The site on this UreE C-terminal domain-containing protein, a urease accessory protein from Verrucomicrobiota, posed a problem of charge. Carboxylates surrounded a small nonpolar patch and stretches of exposed backbone, and a binder covering such groups has to compensate for the water they lose. All structures and effects described here were computed, and none was confirmed by experiment.

Target: MHLITTHFHDIPESKTRIPLKIDRRKLAKRRFRATADDGTDFGFDLPHPLKHGTPFHQTDEAVYLIDQAPEPVLRIEIADAEQAALYGWMIGNMHFKAAFESNAILAEDDPAVRQMLERSDIPFEEATAVFQPPSNAAAHHHH

Starting nanobody: DVQLQASGGGSVQAGGSLRLSCVASQNVSKFTQMGWYRQVPGSQRERVALIWNERTYYAGSVEGRFTISRDNAKNSIYLQMNNLKPEDSAVYYCRAARRKFYWGQGTQVTVSS

Numbering is sequential along each chain, with no antibody scheme. In the starting nanobody, the first baseline, Y37, R47 and R95 converged on target E77. CDR2 covered target A79 and D80, while CDR3 ran along target D121 to E125.

## Design 1: positions 100 and 101

K100->R/F101->Y changed a lysine with no stable contact and a phenylalanine resting on target P123, F124 and E125. Predicted affinity rose, and this became the baseline. R100 paired with target E118 and lay against F124, though near the like-charged R114. Y101 kept the ring contacts and hydrogen-bonded to the target backbone at E77 and P123. Either edit could have supplied the gain.

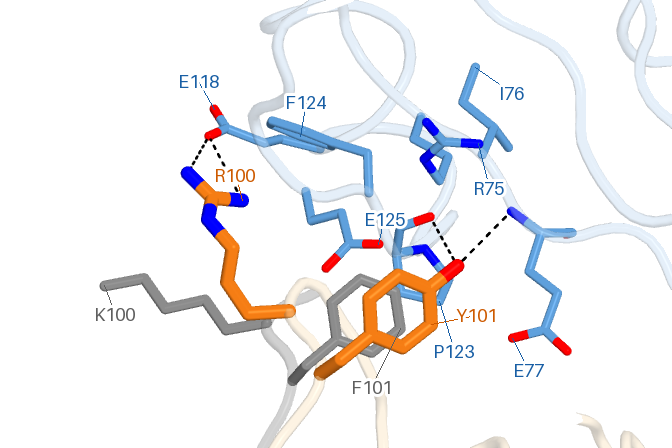
F101->Y and K100->R near target E77, E118 and P123, with old side chains gray, new ones orange and target residues blue. Only one of the repeated predictions is pictured each time, with dashes for its possible hydrogen bonds; the discussion ignores those that don't recur across predictions.

## Design 2: positions 52 to 54

Before W52->S/N53->R/E54->G, only the tryptophan of these three engaged the target, covering I78, A79, Q83 and Y87. The edits were predicted to boost binding and were carried forward. S52 only grazed the surface and G54 stayed clear, but R53 hydrogen-bonded to the target backbone at S120 and D121. These bonds, perhaps helped by removing an acid, may have outweighed the lost packing.

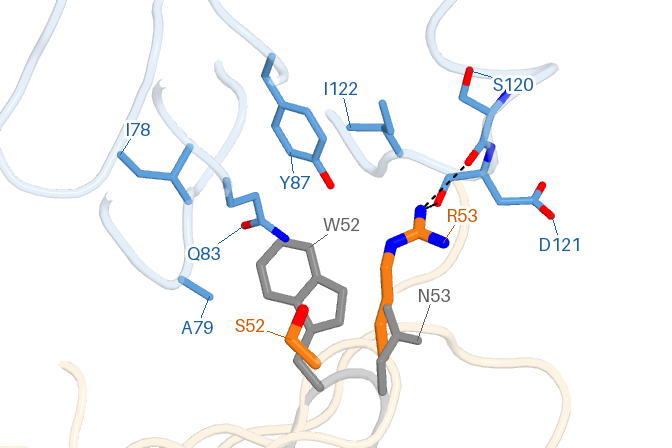
W52->S and N53->R beside target Q83, Y87, S120 and D121.

## Design 3: positions 50, 53 and 99

L50->I/R53->I/R99->Y altered the leucine on target A79, the backbone-binding R53, and an arginine bonded to target E118, D121 and F124. Predicted affinity fell sharply, and the baseline stood. No reliable pose emerged, so lost polar bonds were only a possible cause.

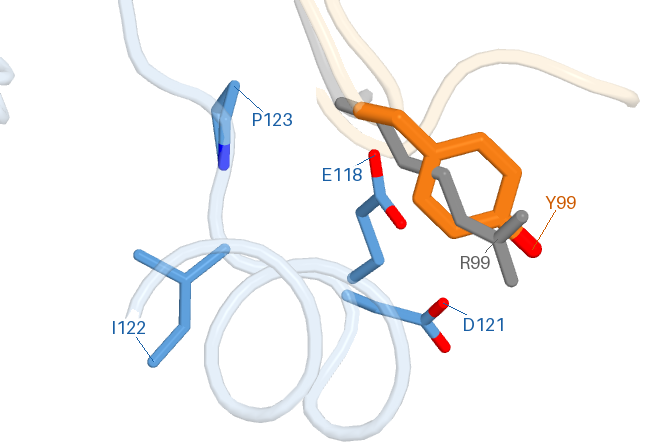
R99->Y beside target E118 and D121.

## Design 4: positions 98 and 99

R98->F/R99->M replaced two arginines, each salt-bridged to target D121. The pair was predicted to diminish binding and was dropped. F98 made no lasting contact, while M99 kept the packing on target E118 and the main-chain bond to target F124. Depriving the aspartate of both partners was the likely cost.

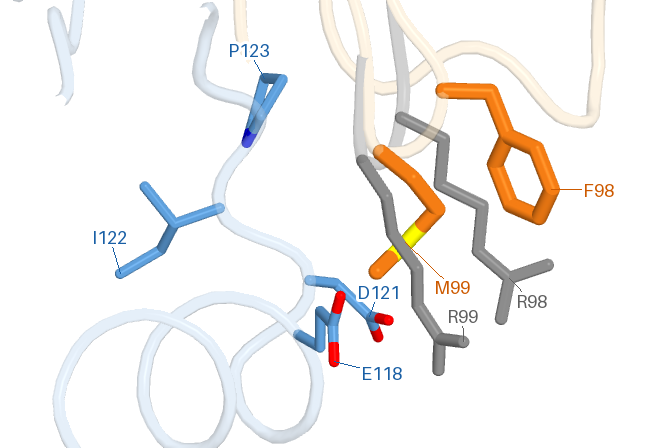
R98->F and R99->M near target E118 and D121.

## Design 5: positions 53, 100 and 101

R53->G/R100->F/Y101->W exchanged the backbone-binding R53 and Y101, along with the arginine paired with target E118. Predicted affinity fell below the baseline. G53 lost contact, F100 merely brushed target P123, and W101 packed without the tyrosine's hydrogen bonds. Aromatic bulk apparently did not make up for polar pairing.

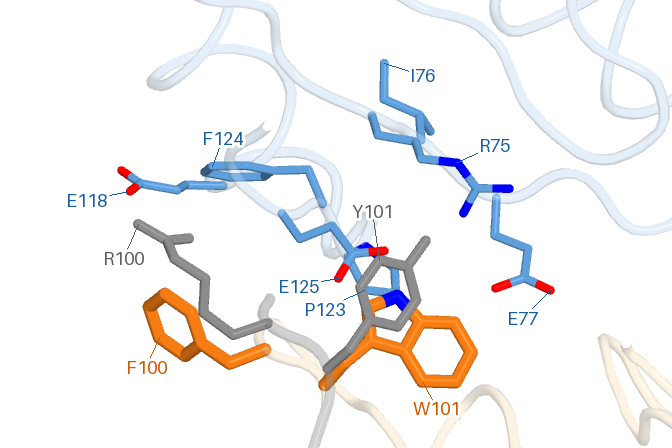
Y101->W and R100->F near target E77, E118 and P123.

## Design 6: positions 57 and 99

Y57->D/R99->L removed a tyrosine lying on target A79 and hydrogen-bonded to D80, plus an arginine bridging to target D121. A steep fall in predicted affinity left the baseline in place. The complex could not be modelled with confidence, although an aspartate facing target D80 would plausibly be repelled.

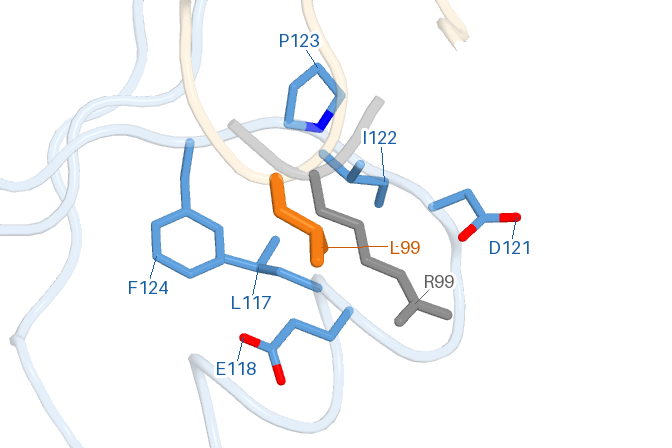
R99->L, laid onto the earlier design's pose, near target E118 and D121.

## Design 7: positions 97 and 99

A97->G/R99->H trimmed the alanine on target P123 and replaced the arginine bonded to target E118 and D121. Predicted affinity rose, giving a new baseline. G97 scarcely reached the proline. H99 kept the bonds to the target backbone at E118 and F124 and met D121 with a hydrogen bond in place of the salt bridge. Binder R53 also gained a bond to target Y87. Position 99 thus seemed to need hydrogen bonding more than charge, though neither edit was tested alone.

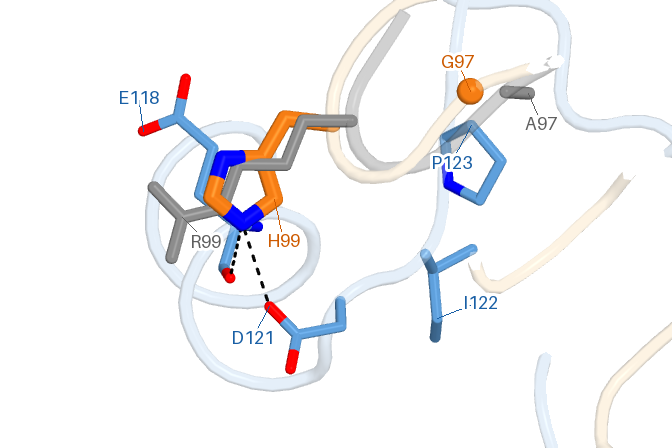
R99->H and A97->G beside target E118, D121 and P123.

## Design 8: positions 33 and 101

Q33->M/Y101->F changed the glutamine on target P123 and the tyrosine bonded to the target backbone. Predicted affinity was essentially unchanged, so the baseline was retained. Both new side chains lay against target E77, and binder R95 gained a salt bridge to target E125, possibly offsetting the missing hydroxyl.

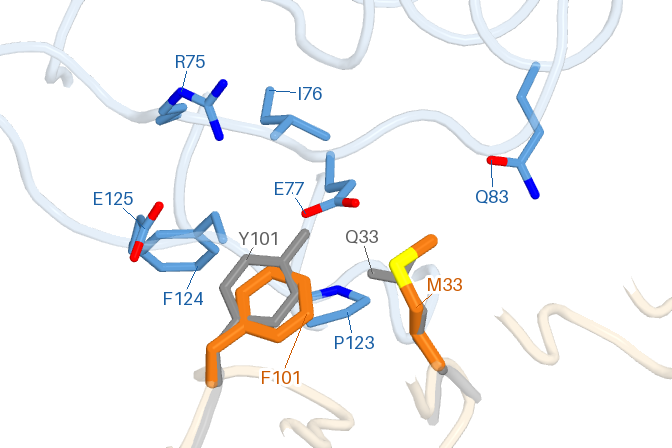
Y101->F and Q33->M near target E77, P123 and E125.

## Design 9: positions 100 and 101

R100->K/Y101->H replaced an arginine on target F124, no longer paired with E118 in this baseline, and the backbone-binding tyrosine. The edits were predicted to diminish binding and were set aside. K100 made only glancing contact, and H101 packed without the backbone bonds. Either loss could have outweighed the bridge gained between binder R95 and target E125.

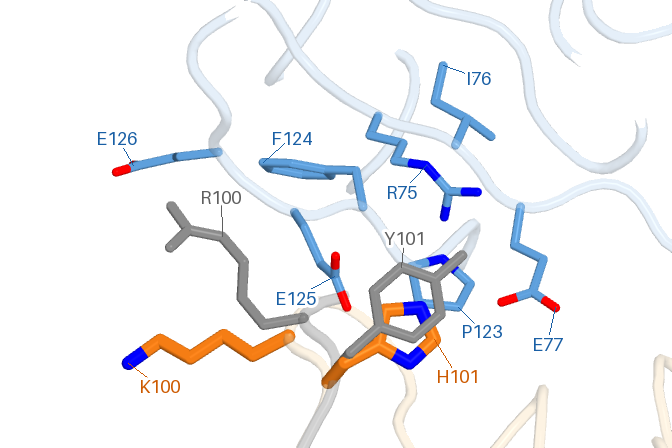
Y101->H and R100->K near target E77, P123 and F124.

## Design 10: positions 32 and 101

T32->R/Y101->F removed hydroxyl-bearing residues bonded to the target backbone, the threonine at D121 and the tyrosine at E77 and P123. Predicted affinity fell, and neither edit was kept. Binder R32 and R95 formed salt bridges with target D121 and E125, respectively, but those backbone bonds vanished, as did one from binder R47 to target A79. Extra charge pairs seemed an inadequate substitute.

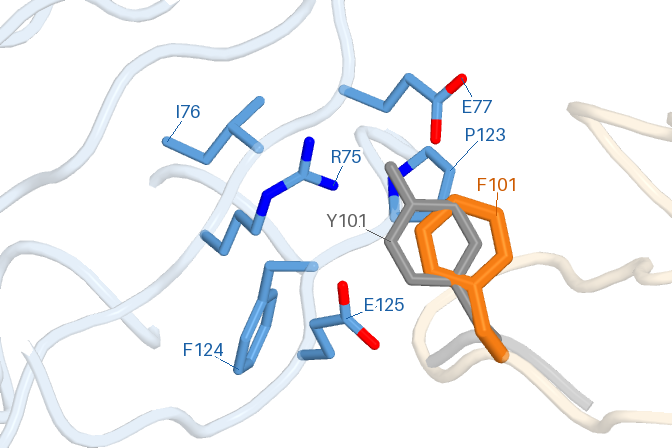
Y101->F beside target E77 and P123.

## Design 11: positions 50 and 97

L50->S/G97->I shrank the leucine on target A79 and enlarged the glycine skimming target P123. This was predicted to diminish binding greatly, and the baseline held. With no dependable pose, contacts could not explain the result.

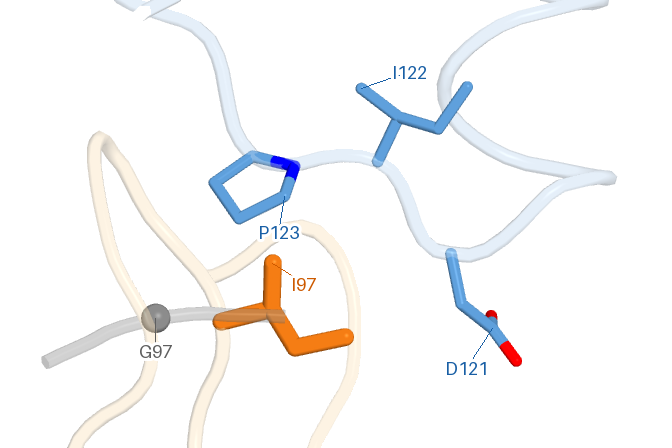
G97->I beside target D121, I122 and P123.

## Design 12: positions 53 and 100

R53->L/R100->I replaced one arginine bonded to target Y87, S120 and D121 and another resting on target F124. Predicted affinity fell far below the baseline. Both new side chains hardly reached the target, and the unedited Y101 lost its backbone bonds, suggesting that the arginines had helped seat the loops.

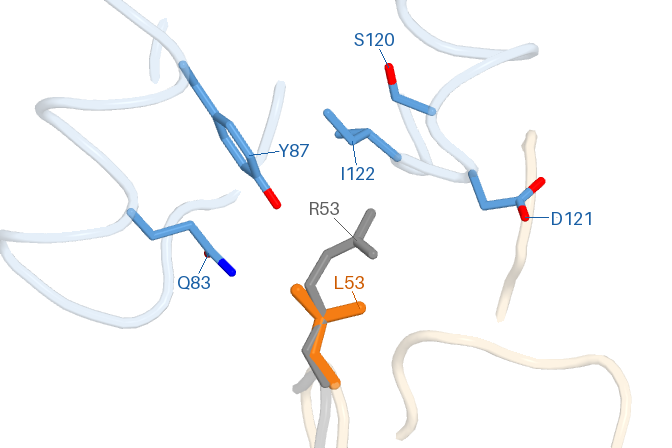
R53->L near target Q83, Y87, S120 and D121.

## Design 13: positions 55, 95 and 100

R55->G/R95->P/R100->I took away arginines that met target D80 and E82, target E77, and target F124, respectively. The set was predicted to diminish binding severely and was discarded. No trustworthy pose was found, but lost charge pairing or distortion by proline could have contributed.

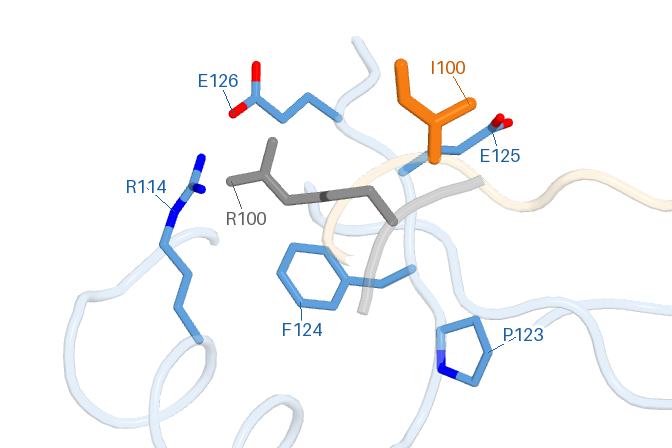
R100->I near target R114 and F124.

## Design 14: positions 95 and 97

R95->E/G97->Y reversed a charge paired with target E77 and put a ring where glycine had grazed target P123. Predicted affinity fell steeply, leaving the baseline unchanged. Y97 spread over target D121 to P123, while E95 faced target E77, acid against acid. Repulsion was a likely cause, though the added bulk may also have shifted the fit.

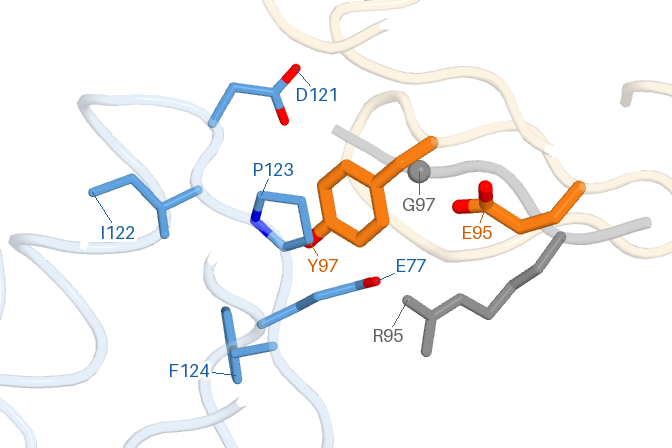
G97->Y and R95->E near target E77, D121 and P123.

## Design 15: positions 57, 100 and 101

Y57->D/R100->I/Y101->F changed the partners of target D80, target F124 and the target backbone at E77 and P123. The fall in predicted affinity was large, and the edits were rejected. D57 touched only target A79, I100 lost steady contact, and F101 lacked the backbone bonds. These losses probably added up.

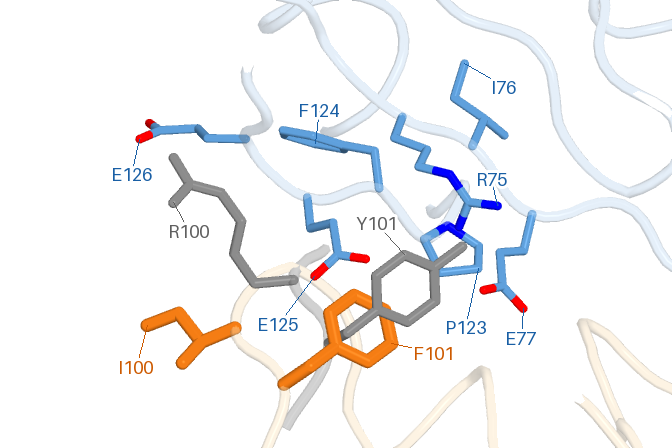
Y101->F and R100->I near target E77, F124 and E125.

## What the predictions favored

Design 7 was the best overall, carrying W52->S/N53->R/E54->G/A97->G/R99->H/K100->R/F101->Y. Its predicted affinity was far above that of the start, and its interface was modelled with moderate confidence.

Final nanobody: DVQLQASGGGSVQAGGSLRLSCVASQNVSKFTQMGWYRQVPGSQRERVALISRGRTYYAGSVEGRFTISRDNAKNSIYLQMNNLKPEDSAVYYCRAGRHRYYWGQGTQVTVSS

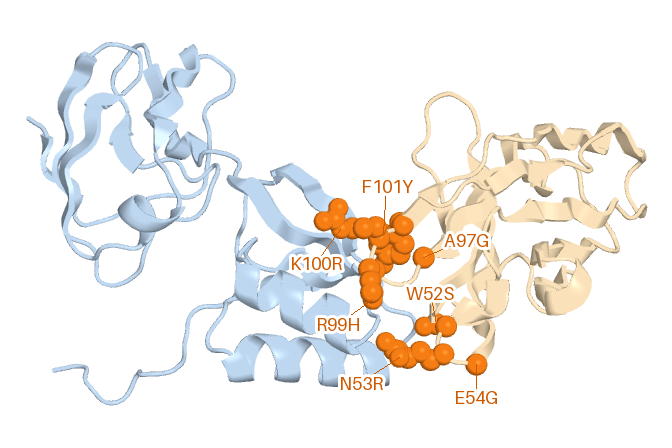
The final complex, with the target pale blue, the binder pale orange and side chains differing from the start as orange spheres.

The predictions favored a binder that met both the target's acids and its backbone with polar partners, although grouped edits left individual roles inferred. Binder Y37, R47 and R95 surrounded target E77, binder R55 and Y57 held target D80, and binder R98 paired with target D121. The target backbone was best served by threonine at binder position 32, arginine at 53, a hydrogen-bonding histidine at 99 and tyrosine at 101. That tyrosine and the long side chain of R100 also covered the patch at target P123 and F124.

The combinations to avoid, by these predictions, put acids at binder positions 57 or 95, hydrophobic residues at 53 or 98 to 100, or bulk at 97.